# Minibinder design against SsrA-binding protein

A loop histidine, able both to form hydrogen bonds and to pack against other rings, marked one edge of the binding site on SsrA-binding protein from the Patescibacteria group. Beside it lay hydrophobic side chains, accessible backbone and scattered charges. The structures described here were predicted, and each outcome was calculated from them, so nothing was measured.

Target sequence: MRIENKRAKFDYEVAETFEAGLILTGGEVKSIKAGQVNLTGARIIEKNGRLFVVGMSVPRYQFATDSEYDPGRIRELLFHKKEVTSILSKKQAHGLTLVALSAYNKGDLIKLEIGLVRGKKKYEKREQMKKRDEELALARRLKK

Starting 70-residue binder: DLEDFLNQFEGDDFEIDAYTAEEFRQLFIARGLSPEAERLFAELREALDRGDEARARRLMRRLMRMARQQ

The predicted pose of the binder on its target:
Amino acid sequence: MRIENKRAKFDYEVAETFEAGLILTGGEVKSIKAGQVNLTGARIIEKNGRLFVVGMSVPRYQFATDSEYDPGRIRELLFHKKEVTSILSKKQAHGLTLVALSAYNKGDLIKLEIGLVRGKKKYEKREQMKKRDEELALARRLKK
Amino acid sequence: DLEDFLNQFEGDDFEIDAYTAEEFRQLFIARGLSPEAERLFAELREALDRGDEARARRLMRRLMRMARQQ
């Protein structure tokens, strides 16, 4: 299973990626493994040398008993020793932005792909839109 | 594999971080996470956050014993 942040991949050029862990409940793990996760509009913030994802939506697992569940709760991103410092140093040195690119299984484990990215140039977005429009036009023709 | 995961923590002076601790917790969830195990994982995170390596290792060993008993 892999769920992509399509909006982020449209808006940004990816310079480097990193693998993050997430503190998840059993219900959240089940929801994400079923593909029930939305990364659209997710942001990454830094506080006191730690990284968090905001706006990552994980719907309540259908059979969960937790009545006070927040699908959009802030979740800390977990990295190996010194990785956060390295990521933040690269971000600052190159004027990059951190985004959440995908959520995926690594065996039985849930991971989040984090990217150091920069905004795409206007002409790059136009070329990408043209290609998408051509693919949609072709798809409509093949539907006949 | 839980057994392959646990083998990396042999000896008295292994190191552990929050990333690896959460991997262990997710594997533990698949086998049934008891309230006691939940409390110990919370204590493990607190020990890691304050750099208390000796306590983190003790908590990790206790969690490993619990995991192998299931």
């Amino acid at each position: 299973m892999r769920i992509e942040n399509k909006r982020a991949k449209f808006d940004y050029e990816v310079a480097e990626t990193f693998e993050a862990g997430l503190i998840l409940t059993g219900g959240e793990v089940k929801s994400i493994k079923a593909g029930q996760v939305n990364l659209t509009g997710a942001r990454i913030i830094e506080k006191n040398g730690r990284l968090f994802v905001v706006g990552m939506s994980v719907p309540r697992y259908q059979f969960a008993t937790d009545s006070e569940y927040d699908p959009g709760r802030i979740r800390e991103l977990l990295f190996h020793k010194k990785e956060v410092t390295s990521i933040l140093s690269k971000k600052q040195a190159h004027g990059l932005t951190l985004v959440a690119l995908s959520a995926y299984n690594k065996g039985d484990l849930i991971k989040l792909e984090i990217g150091l990215v920069r905004g795409k140039k206007k002409y790059e977005k136009r070329e990408q839109m043209k290609k998408r429009d051509e693919e949609l036009a072709l798809a409509r023709r093949l539907k006949k | 594999d839980l057994e392959d995961f646990l083998n990396q923590f042999e000896g008295d002076d292994f190191e552990i971080d929050a990333y690896t601790a959460e991997e262990f917790r997710q594997l533990f969830i698949a086998r049934g996470l008891s309230p006691e195990a939940e409390r110990l994982f919370a204590e493990l995170r607190e020990a890691l956050d304050r750099g208390d390596e000796a306590r983190a290792r003790r908590l990790m060993r206790r969690l490993m014993r619990m995991a192998r008993q299931q």

The binder met the target mainly through helix 2, with further contacts from the preceding loop and helix 3. Each round mutated the baseline, meaning the best design up to that point. Target residues are labelled as such, and all others belong to the binder.

Round 1. D17Q/R25V/R45D replaced three charged residues. Loop residue D17 had hydrogen-bonded to target H80, R25 in helix 2 to the backbone of target L24, and R45 in helix 3 had paired with target E76 near target R50. The variant ranked far worse and could not be placed reliably on the target. Lost polar contacts were a plausible cause, but the mutations could not be judged separately.

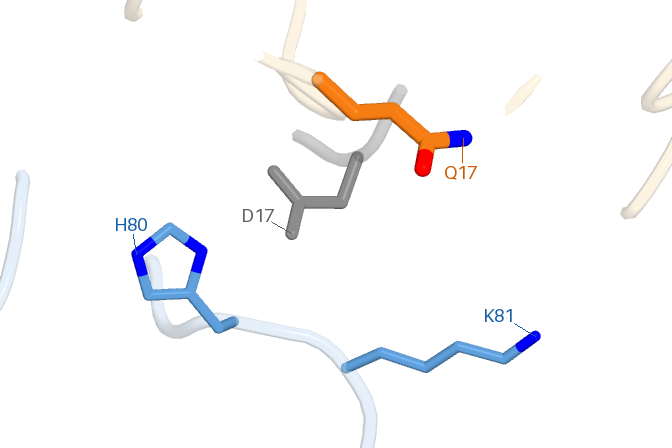
D17Q overlaid on the baseline pose near target H80 and K81, with the old side chain gray, the new one orange and target residues blue. Only one of the repeated predictions is pictured each time, with dashes for its possible hydrogen bonds; a bond that most other predictions lack is treated as absent in the text.

Round 2. A18L/Y19W enlarged neighbors in helix 2. A18 had grazed target L78, while Y19 had hydrogen-bonded to target E19 and K111 and rested against target A20, G21, L78, F79 and H80. The pair was predicted to destabilize the complex. L18 reached target L78 and W19 covered the tyrosine's patch, but the hydrogen bonds were gone. R45 also traded its salt bridge for contact with target I23. Extra bulk apparently did not repay these polar losses.

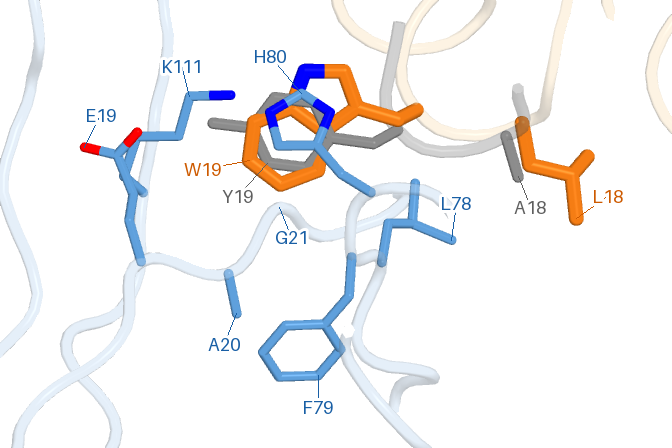
Y19W and A18L among target E19, L78, F79, H80 and K111.

Round 3. Before A18F/E22I/R45Q, A18 had sat at the edge of target L78 and R45 had paired with target E76. E22, in helix 2, had lain against target L22, I23 and L78 and hydrogen-bonded to the backbone of target L24. This combination ranked far worse, leaving no dependable binding mode. Isoleucine's inability to hydrogen-bond through its side chain may have contributed, as may either other mutation.

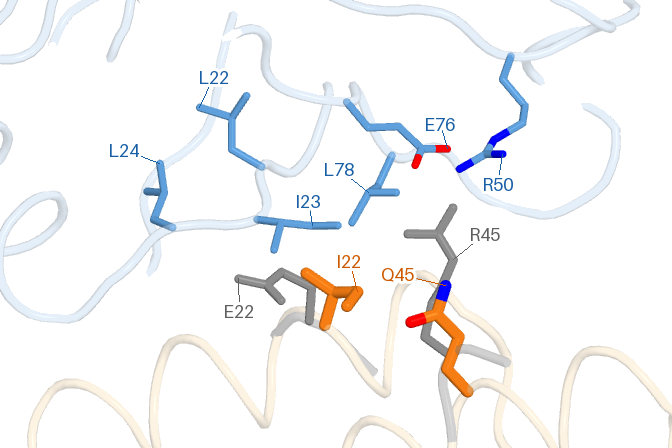
E22I and R45Q with target L22, I23, L24, R50, E76 and L78.

Round 4. R25L alone replaced the arginine that had hydrogen-bonded to the backbone of target L24. It was predicted to destabilize the complex greatly, and the binder's placement became uncertain. The position seemed to need arginine's reach or charged tip, which suggested that R25V had also contributed to the result of round 1.

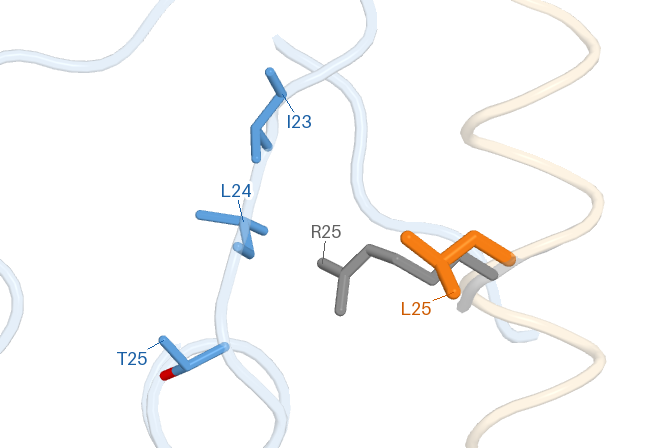
R25L beside target I23, L24 and T25.

Round 5. A30L lengthened a helix 2 residue that had made no consistent contact with the target. The variant ranked better and became the baseline. L30 rested against target D108, so the larger side chain probably closed a gap that alanine could not span, extending the interface along the helix.

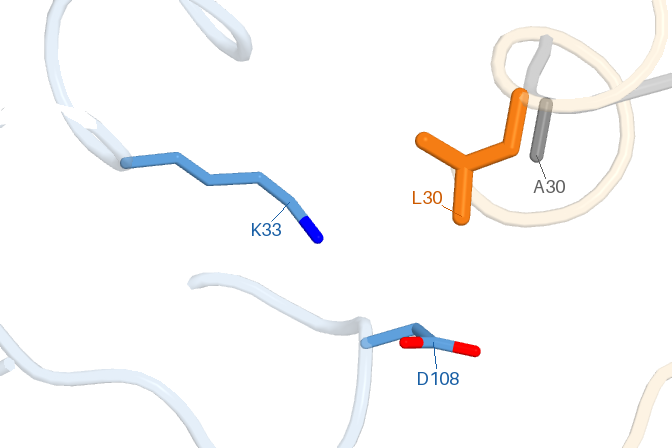
A30L near target K33 and D108.

Round 6. E15I/D49N removed two acids: E15 in the loop had brushed target K81, and D49 in helix 3 had formed a salt bridge with target R50. The result ranked worse. Neither new residue held a contact with the target. The lost bridge was the likelier cause, since D49 may have offset repulsion between R45 and target R50, although D49N was not tested alone.

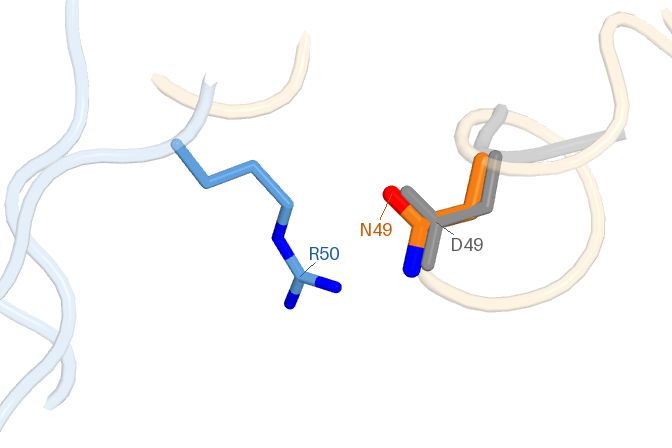
D49N beside target R50.

Round 7. L6A/E22W/L48V altered L6 in helix 1 and L48 in helix 3, both off the interface, along with E22, which had touched target L22, I23 and L78 and the backbone of target L24. The set was predicted to stabilize the complex and was carried forward. W22 spread across target G21, L22, I23, L78, L109 and K111 and hydrogen-bonded to the backbone of target L22. Y19 gained a backbone hydrogen bond with target F79 but left target G21 and L78, and E23 lost its salt bridge to target K111. Covering this largely hydrophobic patch probably outweighed the losses, though the other mutations may have helped.

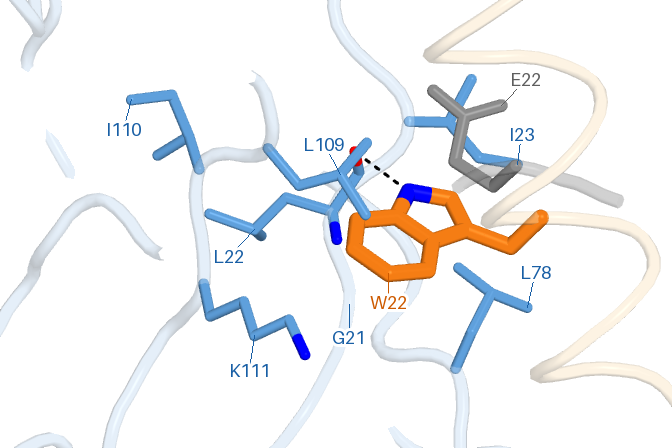
E22W among target G21, L22, I23, L78, L109 and K111.

Round 8. T20Y/E43Q changed T20 in helix 2, which had only skimmed target H80, and E43 in helix 3, which had no regular target partner. It ranked worse than the baseline. Y20 lay against target H80 and E15 gained a salt bridge to target K81, so the contacts did not explain the decline.

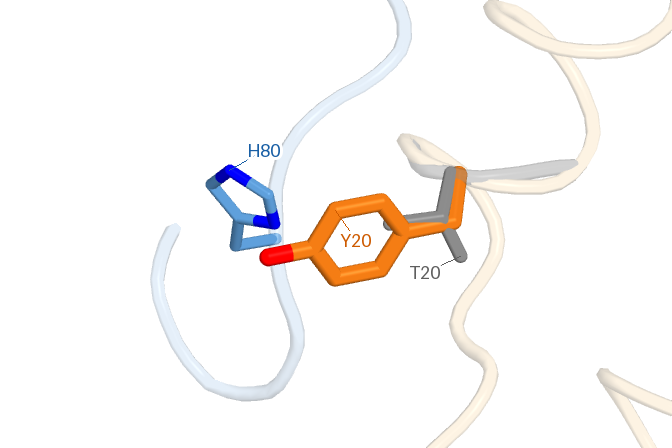
T20Y beside target H80.

Round 9. T20Y was then made by itself, again replacing the threonine at the fringe of target H80. The mutation was predicted to destabilize the complex, even though the ring met that histidine and R25 regained a hydrogen bond to the backbone of target L24. Tyrosine here was therefore enough to lower the ranking, for reasons the contacts left unclear.

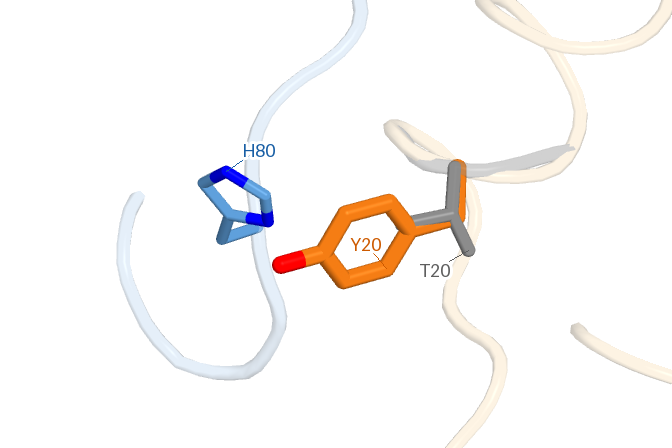
The single mutation T20Y with target H80.

Round 10. In T20Y/L27R/E46A, the outgoing residues were T20 near target H80, L27 of helix 2 against target L109, and E46 of helix 3, outside the interface. The variant ranked worse. R27 stayed on target L109, while Y20 found no lasting contact. The tyrosine could have accounted for the result, leaving the other mutations' effects unresolved.

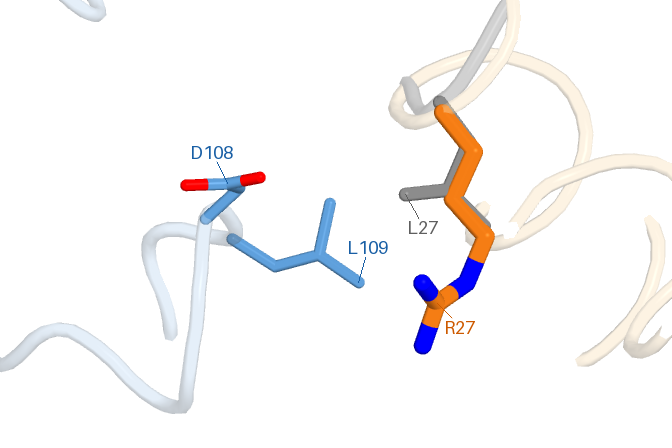
L27R near target D108 and L109.

Round 11. D4E/L27R/E38D combined replacement of the leucine on target L109 with conservative swaps in helices 1 and 3, at positions that had not engaged the target. Together they were predicted to destabilize the complex. R27 kept the leucine's contact and E15 paired with target K81, but Y19 lost its backbone bond to target F79. Arginine, as the largest chemical change, was the main suspect.

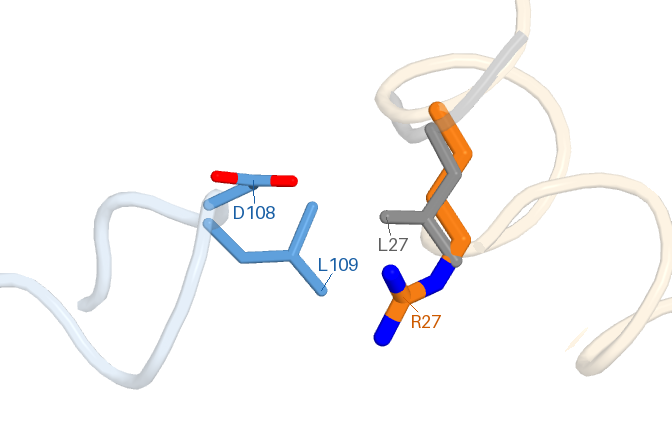
L27R shown with target D108 and L109.

Round 12. T20Y/E46A/Q69A replaced the threonine bordering target H80 and trimmed non-contacting residues in helices 3 and 4. This design ranked worse. Y20 leaned on target H80, but D17 lost packing against target K81, and Y19 and Q26 lost hydrogen bonds to the target backbone at F79 and L24, respectively. The ring may have disturbed its neighbors, although T20Y alone had not caused these losses.

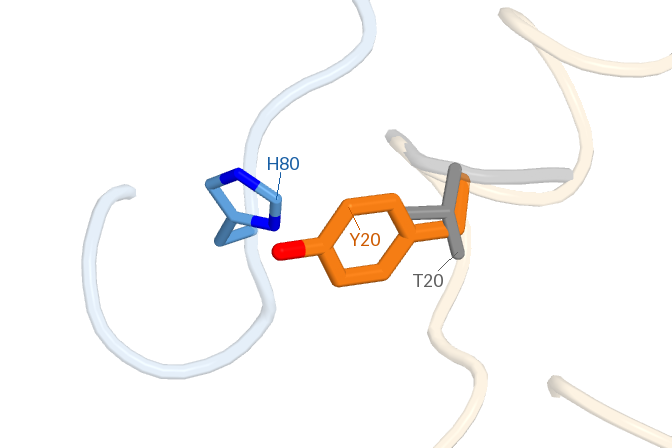
T20Y next to target H80.

Round 13. L27R on its own exchanged the leucine resting on target L109 for a charged residue. The prediction was a less stable complex. R27 still touched target L109 and E15 gained its bridge to target K81, but the arginine formed no salt bridge with nearby target D108. An unpaired charge against a hydrophobic side chain was a likely cost, consistent with rounds 10 and 11.

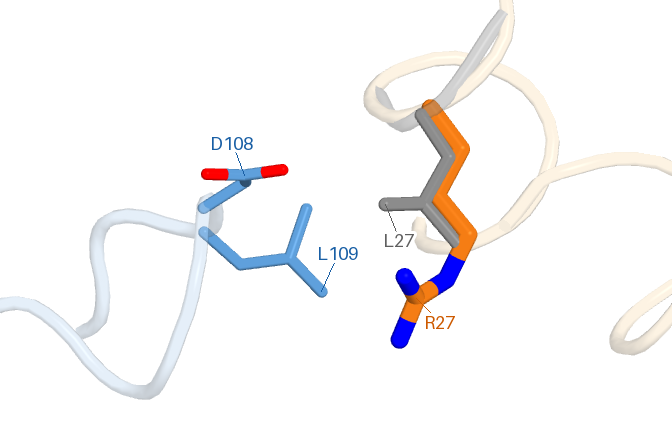
The single mutation L27R with target D108 and L109.

Round 14. T20Y/A42G changed the threonine that had lightly touched target H80 and a helix 3 alanine without a target partner. The pair ranked worse. Y20 met target H80, E15 and R25 gained polar contacts, and Q26 exchanged its bond to the backbone of target L24 for packing against target L109. Glycine may have loosened the helix, but the tyrosine alone could have explained the outcome.

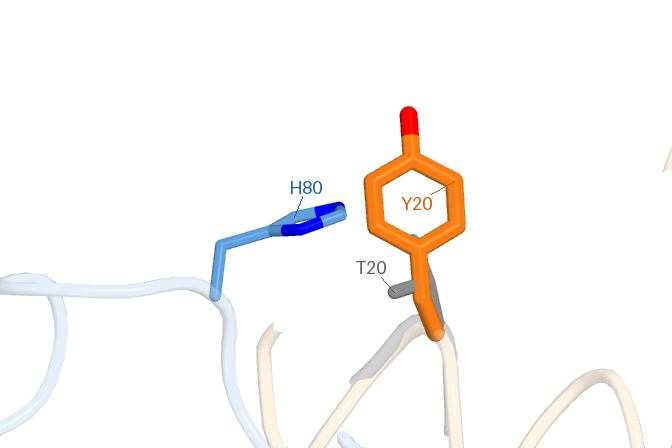
T20Y shown with target H80.

Round 15. W22Q/L27M replaced the tryptophan spanning target G21, L22, I23, L78, L109 and K111, and the leucine on target L109. The variant ranked better and became the baseline. Q22 covered only target G21 and L78 but kept the hydrogen bond to the backbone of target L22, and M27 remained on target L109. A18 and Y19 settled against target L78, and E23 recovered its salt bridge to target K111, while Q26 lost its bond to target L24 and I29 left target T25. A slimmer hydrogen-bonding residue may have let its neighbors approach, though methionine's share could not be separated.

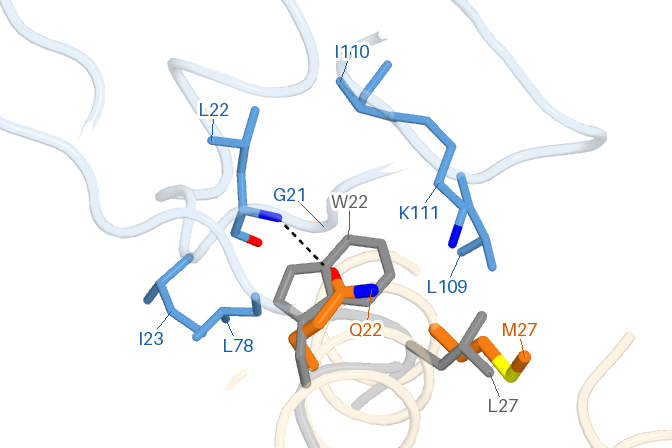
W22Q and L27M among target G21, L22, I23, L78, L109 and K111.

Round 16. D17E added a methylene to the loop aspartate, which had nestled against target H80 and K81, hydrogen-bonding to the histidine and to the lysine's backbone. It was predicted to destabilize the complex severely, and no reliable docked arrangement emerged. Because the charge was unchanged, the site probably depended on aspartate's short reach to align those bonds.

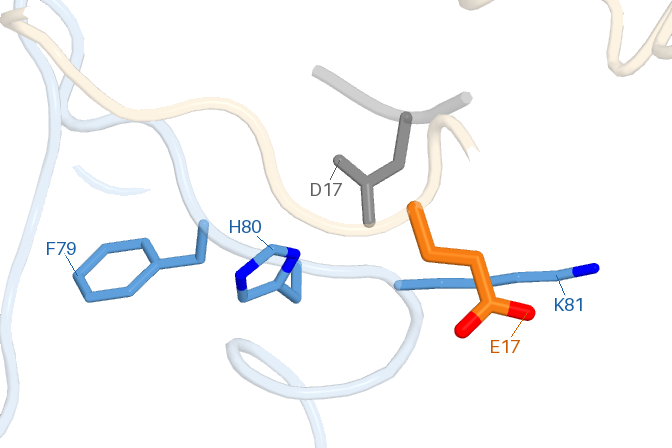
D17E overlaid on the baseline pose near target F79, H80 and K81.

Round 17. D17W/A18N/R45Y replaced the aspartate at target H80 and K81, the alanine on target L78 and the arginine paired with target E76. It ranked far worse, with a placement too uncertain for contacts to be read. Given round 16, losing D17 was a plausible cause, although the other mutations could have added to it.

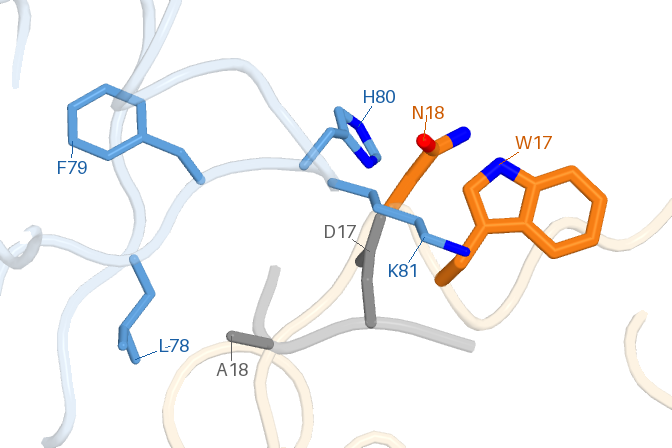
D17W and A18N overlaid on the baseline pose near target L78, F79, H80 and K81.

Round 18. Q22R substituted arginine for the glutamine that had touched target G21 and L78 and bonded to the backbone of target L22. The ranking was far worse, and the binder had no well-defined position. Size alone seemed an unlikely reason, since tryptophan had fitted. More probably, positive charge was unwelcome on a hydrophobic patch beside target K111.

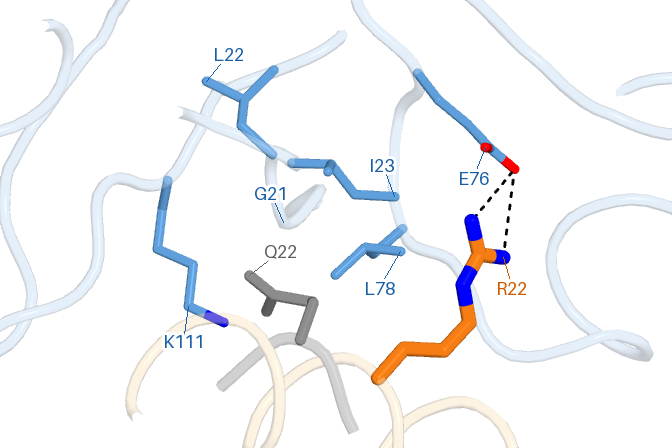
Q22R among target G21, L22, I23, E76, L78 and K111.

The best design overall came from round 15 and carried L6A/E22Q/L27M/A30L/L48V. It ranked far better than the start, and its interface was predicted with confidence.

Final binder: DLEDFANQFEGDDFEIDAYTAQEFRQMFILRGLSPEAERLFAELREAVDRGDEARARRLMRRLMRMARQQ

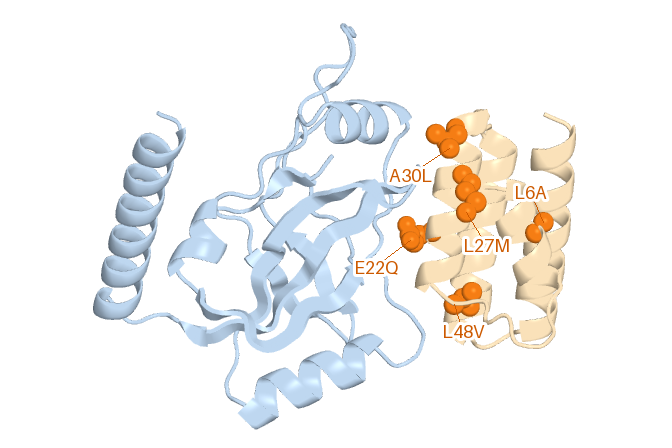
The final complex, with the target pale blue, the binder pale orange and side chains that differ from the start as orange spheres.

The predictions favored a helix that combined hydrophobic packing with hydrogen bonds to the target's backbone, made by Y19, Q22, R25 and Q26 to target F79, L22, L24 and I110, respectively. Single mutations gave the clearest preferences: a short aspartate at binder position 17 for target H80 and K81, arginine at 25, and leucine over alanine at 30. Position 22 was best served by a neutral hydrogen-bond donor, and 27 by leucine or methionine against target L109. Combined mutations gave weaker support for keeping Y19 at target E19 and K111, and R45 and D49 opposite target E76 and R50. The changes to avoid, by these predictions, were a longer side chain at binder position 17, tyrosine at 20, arginine at 22 or 27, and an aliphatic residue at 25.